Substitutions in a minibinder against carboxymethylenebutenolidase homolog

The target is carboxymethylenebutenolidase homolog from the fish group Neopterygii, and the chain used here may be one domain of it.

Target sequence: MANEARPCPCDLGDKLEYGGQGEEVQVEHLRAYVSKPGSSTDKAVIVIQDIYGWQLPNTRYMADMLASSGYIAICPDFFVGKEPWDPSKDWSTFQEWLQDRSATNINREADAVLGFLKERCGARRIAVVGFCWGGIATHHLILHYPELKAGVSVYGIIRDSEDRYSLRSPTLFLFAENDQVIPLDQVSTLEKKLQEHCTVDFKVKVFAGQTHGFVHRKREDINPNDRPFIEEARRDMLNWLNKYI

Its site combines a hydrophobic patch, formed by target Trp91, Phe94, Leu98 and Trp133, with surrounding loops. These present target Tyr52, Pro87, Val181 and His212, along with the charged Arg159, Asp160 and Arg217. The binder has 66 residues and lays its first helix across the site, while its second helix meets target Trp91 and Gln95.

Starting binder sequence: MTEEELKARLKKAREDVEVMYIFYMDAVLYELEDNGGTEEEYQENKKAAMKELGKFAKRKYEEAIQ

In silico complex, binder last:
Amino acid sequence: MANEARPCPCDLGDKLEYGGQGEEVQVEHLRAYVSKPGSSTDKAVIVIQDIYGWQLPNTRYMADMLASSGYIAICPDFFVGKEPWDPSKDWSTFQEWLQDRSATNINREADAVLGFLKERCGARRIAVVGFCWGGIATHHLILHYPELKAGVSVYGIIRDSEDRYSLRSPTLFLFAENDQVIPLDQVSTLEKKLQEHCTVDFKVKVFAGQTHGFVHRKREDINPNDRPFIEEARRDMLNWLNKYI
Amino acid sequence: MTEEELKARLKKAREDVEVMYIFYMDAVLYELEDNGGTEEEYQENKKAAMKELGKFAKRKYEEAIQ
């Protein structure tokens, strides 16, 4: 059976052309993409975008994967209508663009999403996963929202100026060995400090040979050598969620 | 300003620069990976982005020692 959710093999690079299986909804002041499983559930996962926004097909594919595994999946617009980064713009504009899109100034949006999941979707067990910018956001939310019962932060590290070690719920951290974005010494420090301070379950895993973005931006149907790592990372994410929500 | 306060300000500045580096590099790498750019285009983009990061870093460290 053909997988209609998969992008065309003729696509350049790893970008997906993907319409998604879910629907867009209004959640108080923000929009969100919601994908639901075929059968009723009270388990939900918030999927947090990278700097290219909540409409990136790769990110919506991750939400649909979670829905296919039995979770209500929601990918909210954490930029609240502000544009994602436009790579055609001069790099001198990047700092100002990023200033208005803090991954740790998101509590109003998170509150709206949590309310929607509980009141409109009947969710009782809620987890959060996120990629890069969204990995930082995931880490932030797990530090501050005990009602989130598990987290999966993918290639994202919150600043040490916040207490990033007092996790309130079990958290899985996934990183790439050859990540040109996330320095490995920061990952080692995170793991060491979590071992010293954290009182809940956690795991820090580094994938040999892989690069930034491999979990959600790489396509397992283009490069067969990447497939085992991509599949393992996605399986690790699902296993963590199945264990704790 | 105390020596302890200066240390804290410098630590915060370094962390701010590290976070900005992360996002610059994420954007630069995404353009290569997603748009099929050449190695030369990647190096040009990286160089331009890192030049702007350098200006950011200079501002942050100057602010921290005021």

Every structure and outcome here is computed rather than measured, with each effect judged by comparing predicted interfaces. Each candidate makes substitutions in the working design, the best binder so far.

With p.Tyr30Ile, p.Glu31Asn and p.Asn35Ile, the binder is predicted to underperform the starting design by a wide margin. Binder Tyr30 originally rests against target Tyr52 and Arg217, binder Glu31 meets target Pro87, and binder Asn35 has no regular partner. The candidate cannot be placed reliably. Losing the broad aromatic ring is a plausible cause, but the three effects cannot be separated, and none of the substitutions is kept.

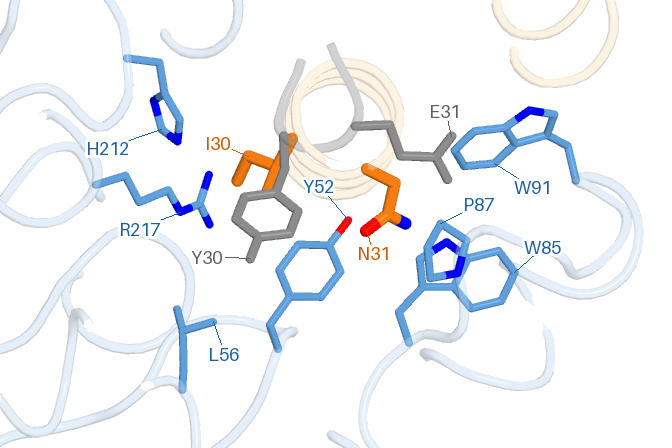
Substitutions p.Tyr30Ile and p.Glu31Asn are laid onto the earlier pose near target Tyr52, Pro87 and Arg217, with old side chains gray, new ones orange and target residues blue. Here and below, any dashes link polar atoms that lie close in one sampled model; only those that persist from model to model count as bonds in the text.

When p.Ala27Tyr, p.Leu29Thr and p.Glu33Lys are applied, modelled binding weakens sharply. Binder Ala27 fits against target Trp91 and Phe94, and its backbone hydrogen-bonds to target Tyr52. Binder Leu29 touches target Gln180, while binder Glu33 grazes target Thr211 and His212. No dependable pose emerges afterward. Tyrosine may overfill the alanine's space, although the other changes could also contribute.

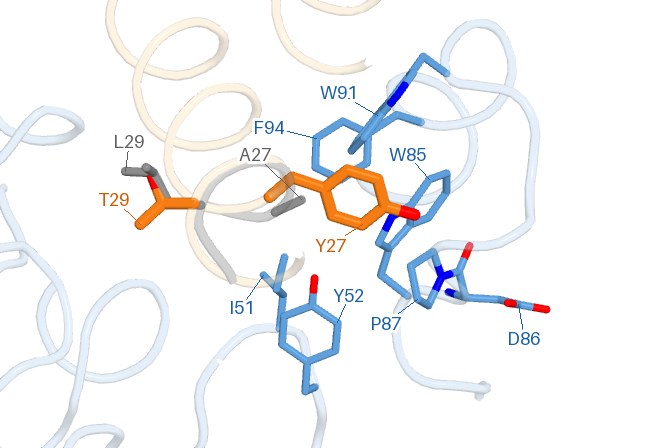
Substitutions p.Ala27Tyr and p.Leu29Thr are overlaid on the earlier pose with target Tyr52, Trp91 and Phe94.

Compared with the working design, p.Tyr24Leu is predicted to reduce affinity greatly. Binder Tyr24 lies against target Trp91, Phe94 and Gln95, hydrogen-bonding to Gln95 and the Trp91 backbone. With leucine, the binder's placement becomes uncertain. Leucine has neither a ring nor a hydroxyl, which suggests that hydrophobicity alone is insufficient here.

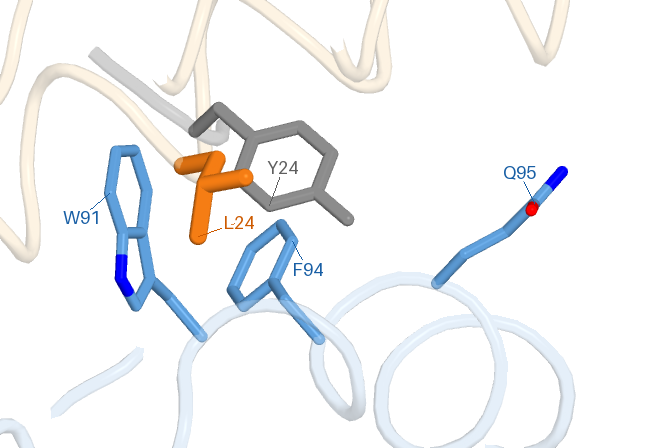
Substitution p.Tyr24Leu is shown with target Trp91, Phe94 and Gln95.

If p.Glu15Val, p.Asp16Thr and p.Asp26Pro are introduced, the expected result is severely impaired binding. Binder Glu15 contacts target Asp160 and Ser161, whereas binder Asp16 has no consistent contact. Binder Asp26 hydrogen-bonds to target His212 and forms a salt bridge with target Arg217. Proline removes that carboxylate and tends to disrupt helices, which may explain the lack of a credible pose, though its effect is not isolated.

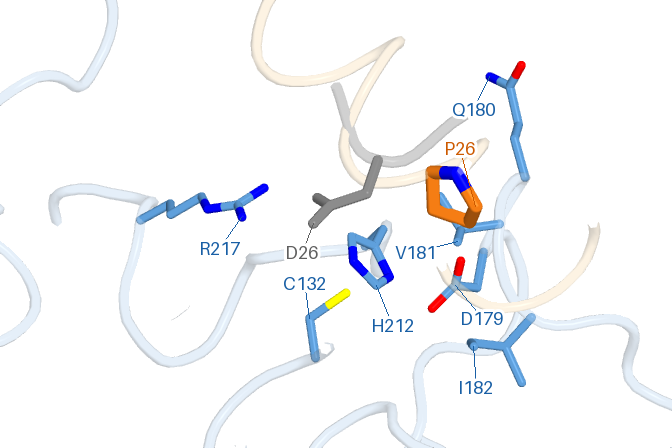
Substitution p.Asp26Pro is superimposed on the earlier pose beside target Cys132, His212 and Arg217.

For p.Leu53Thr, predicted affinity declines from that of the working design. Binder Leu53, in the second helix, only brushes target Gln95, so direct contacts do not explain why the candidate lacks a reliable pose. A small, polar, beta-branched residue may support the binder's own fold less well. The starting sequence remains the working design.

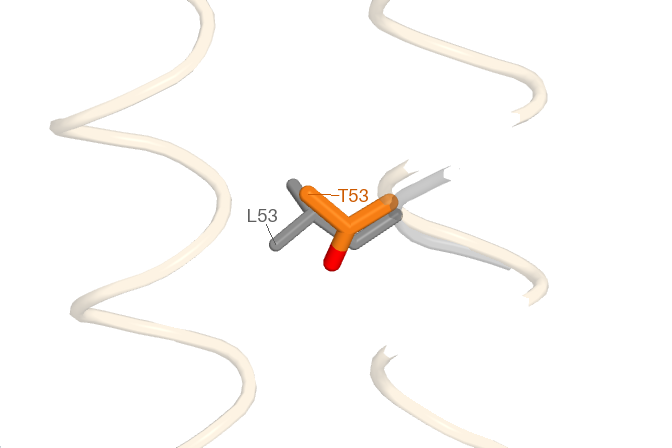
Substitution p.Leu53Thr is shown with no target residue near enough to draw.

With p.Asn35Lys, the binder is predicted to outperform the working design. Where asparagine has no steady partner, lysine lightly touches target Arg6 and Pro87. Nearby, binder Glu33 gains a salt bridge with target Arg217, so the benefit may be indirect. Lys35 is carried forward.

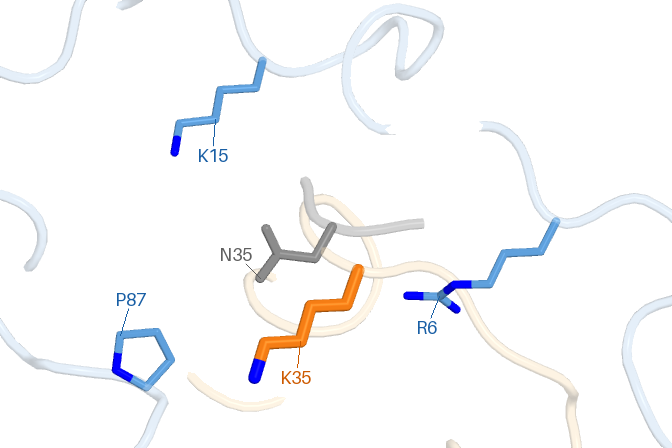
Substitution p.Asn35Lys is shown with target Arg6, Lys15 and Pro87.

When p.Gly36Met, p.Tyr42Asn and p.Asn45Tyr are applied, binding is expected to weaken. Binder loop position 36 makes no lasting contact in either form. Binder position 42 loses its hydrogen bond to target Gln180, and position 45 still touches target Trp91 but no longer hydrogen-bonds to it. The salt bridge from binder Glu33 also disappears. A new hydrogen bond from binder Lys46 to target Gln180 apparently fails to compensate, and the candidate is set aside.

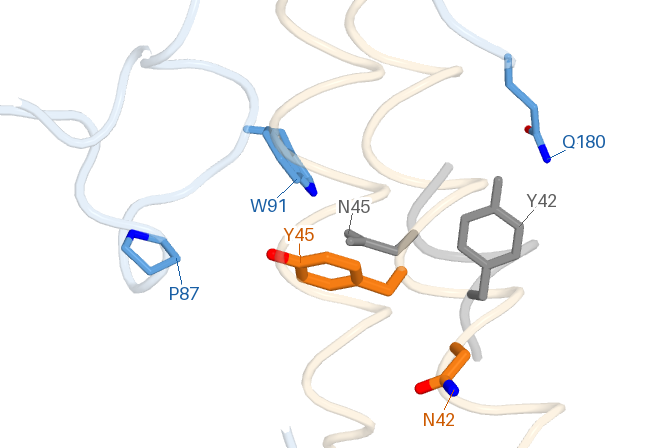
Substitutions p.Asn45Tyr and p.Tyr42Asn are shown with target Pro87, Trp91 and Gln180.

Together, p.Met25Trp, p.Glu33Ala and p.Glu52Tyr are predicted to reduce affinity far below that of the working design. Binder Met25 touches target Val181, binder Glu33 pairs with target Arg217, and binder Glu52 lies along target Trp91 and Ser92. The candidate has no trustworthy pose. Crowding by the larger rings or loss of the charge pair could be responsible.

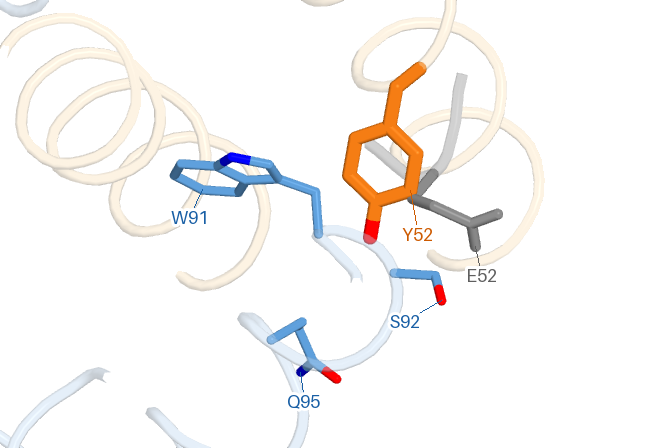
Substitution p.Glu52Tyr is shown with target Trp91, Ser92 and Gln95.

If p.Val28Phe is introduced, the computed verdict is a large impairment of binding. Both side chains contact target Trp91, but with phenylalanine, binder Asn45 loses its packing against that ring and binder Glu33 loses its salt bridge. The extra bulk probably disturbs a close fit.

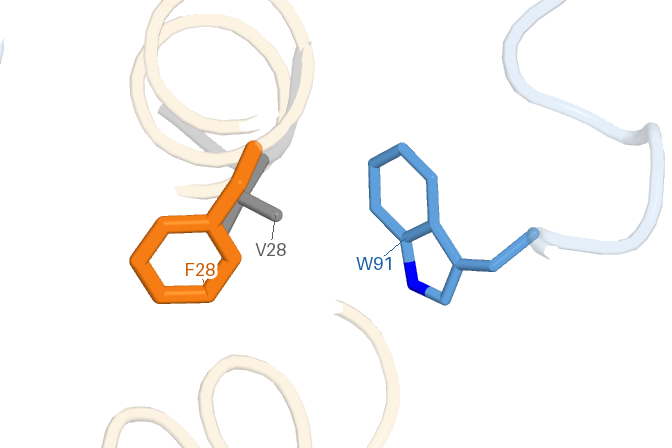
Substitution p.Val28Phe is shown beside target Trp91.

For p.Asn45Tyr alone, predicted affinity falls steeply. Binder Asn45 both touches and hydrogen-bonds to target Trp91, whereas tyrosine only skims it, and the binder's Glu33 salt bridge is again lost. A compact polar residue seems better suited here. The earlier candidate containing this substitution suffers less, suggesting that its cost depends on the accompanying residues.

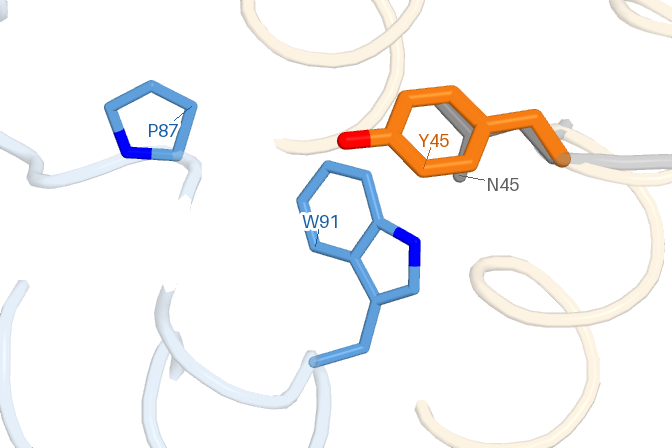
Substitution p.Asn45Tyr is shown with target Pro87 and Trp91.

With p.Gly37Trp, the binder is predicted to perform much like the working design. Neither residue at this loop position engages the target steadily. Binder Met25, Glu33 and Asn45 each lose an interaction, so the contacts do not readily explain the even result. The substitution is not adopted at this step.

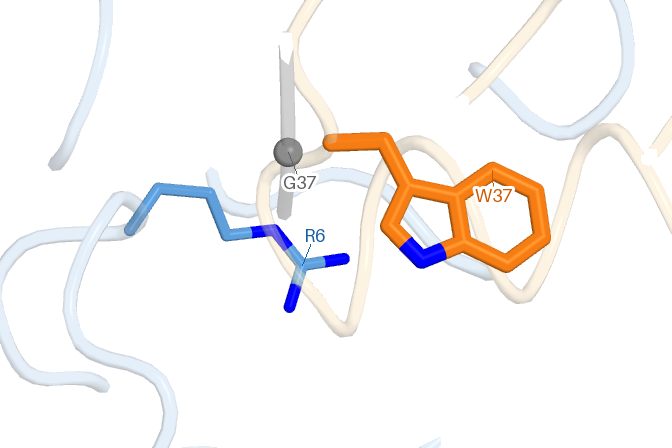
Substitution p.Gly37Trp is shown with target Arg6.

When p.Ile22Met is applied, modelled binding strengthens. Binder Ile22 touches target Arg159 and Val181, while methionine retains only the latter, so added contact does not account for the gain. An unbranched, flexible side chain may sit more comfortably in the helix or against the target. Met22 joins Lys35 in the working design.

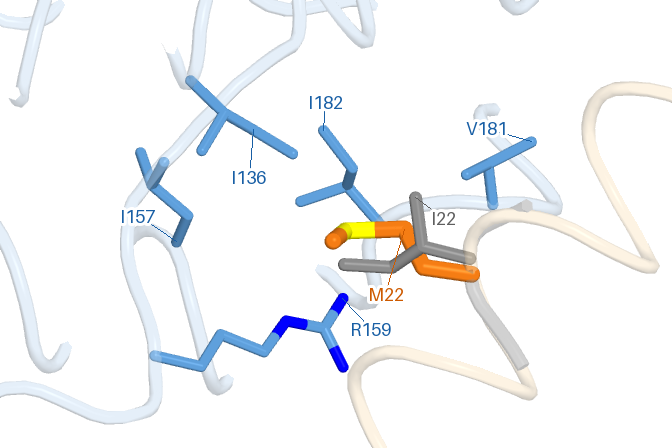
Substitution p.Ile22Met is shown with target Ile157, Arg159 and Val181.

Compared with this working design, p.Glu31Gly is predicted to leave affinity about the same. Binder Glu31 rests on target Pro87 and Trp91, while glycine scarcely reaches Pro87. Binder Met22 gains contact with target Ile158 and Pro183, but binder Phe23 leaves target Ile136 and binder Tyr24 loses its hydrogen bond to the target backbone. Gains and losses may cancel, and the working design stays as it is.

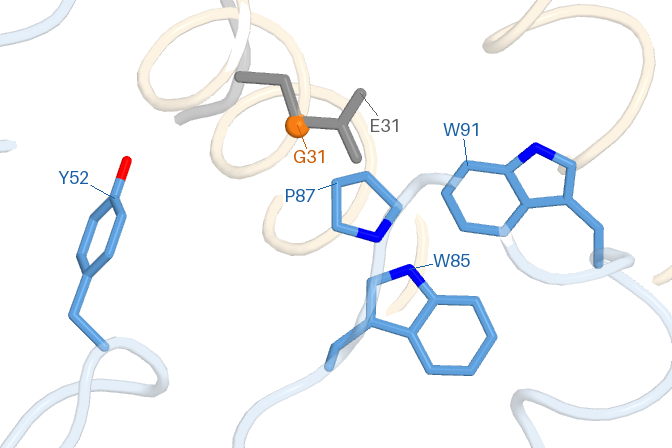
Substitution p.Glu31Gly is shown with target Tyr52, Trp85, Pro87 and Trp91.

If p.Asp16Glu, p.Glu31His and p.Ala49Leu are introduced, binding is expected to be greatly impaired. Binder Asp16 has no stable partner, binder Glu31 meets target Pro87 and Trp91, and binder Ala49 sits against the same tryptophan. The candidate cannot be positioned with confidence. Leucine or histidine may crowd that ring, but neither is tested alone.

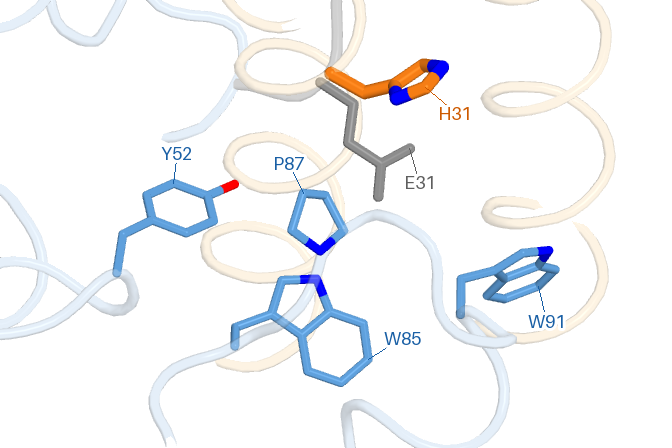
Substitution p.Glu31His is shown with target Tyr52, Trp85, Pro87 and Trp91.

For p.Glu15Gln, p.Glu31Gly and p.Gly37Trp together, predicted affinity improves over the working design. Binder Glu15 lies against target Arg159 and Asp160, while glutamine contacts target Asp160 and Ser161 and hydrogen-bonds to the Asp160 backbone. Binder Gly31 and Trp37 make only glancing contacts. Binder Lys11 gains a salt bridge with target Glu162 and binder Met22 reaches target Ile158 and Pro183, although binder Met20 and Phe23 lose some packing. A neutral amide plausibly suits this acidic loop better than a carboxylate. The other two substitutions have little effect singly, but glutamine is never tested alone, so credit belongs to the combination. All three are kept.

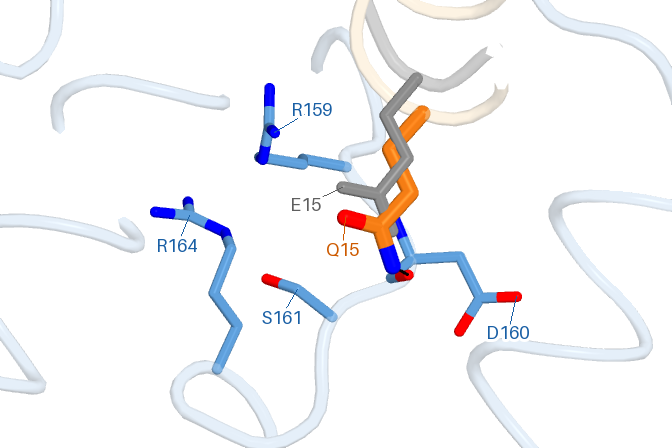
Substitution p.Glu15Gln is shown with target Arg159, Asp160 and Ser161.

The best design overall carries p.Glu15Gln, p.Ile22Met, p.Glu31Gly, p.Asn35Lys and p.Gly37Trp. Its interface is modelled with confidence, and its predicted binding is far better than that of the starting design.

Final binder sequence: MTEEELKARLKKARQDVEVMYMFYMDAVLYGLEDKGWTEEEYQENKKAAMKELGKFAKRKYEEAIQ

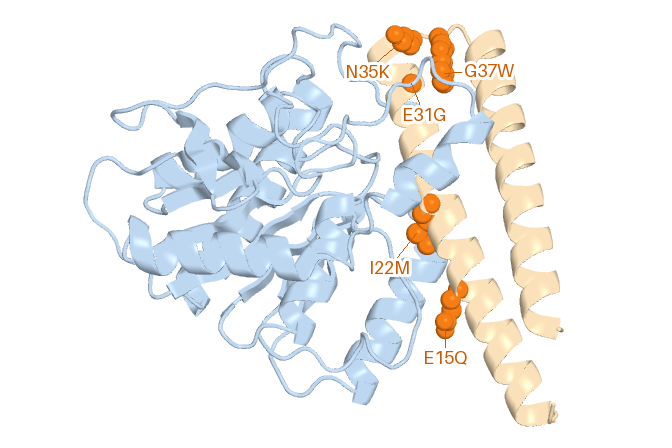
The whole final complex shows the target in pale blue and the binder in pale orange, with side chains that differ from the start as orange spheres.

The predictions favor a binder helix that presents aromatic Phe23 and Tyr24 to the hydrophobic patch, with the tyrosine also hydrogen-bonding to target Gln95. Around target Trp91 they favor compact side chains: binder Val28 and Asn45 on the evidence of single substitutions, and Ala27 and Ala49 more tentatively. Binder Asp26, Tyr30 and Glu33 supply acidic and aromatic partners for the target loops bearing His212, Tyr52 and Arg217, though their individual contributions are untested.

Elsewhere on the binder, the predictions favor methionine at 22, lysine at 35, leucine over threonine at 53, and glutamine at 15 in combination with Gly31 and Trp37. They weigh against adding bulk close to target Trp91, trading binder Tyr24 for leucine and, less certainly, placing proline within the binding helix.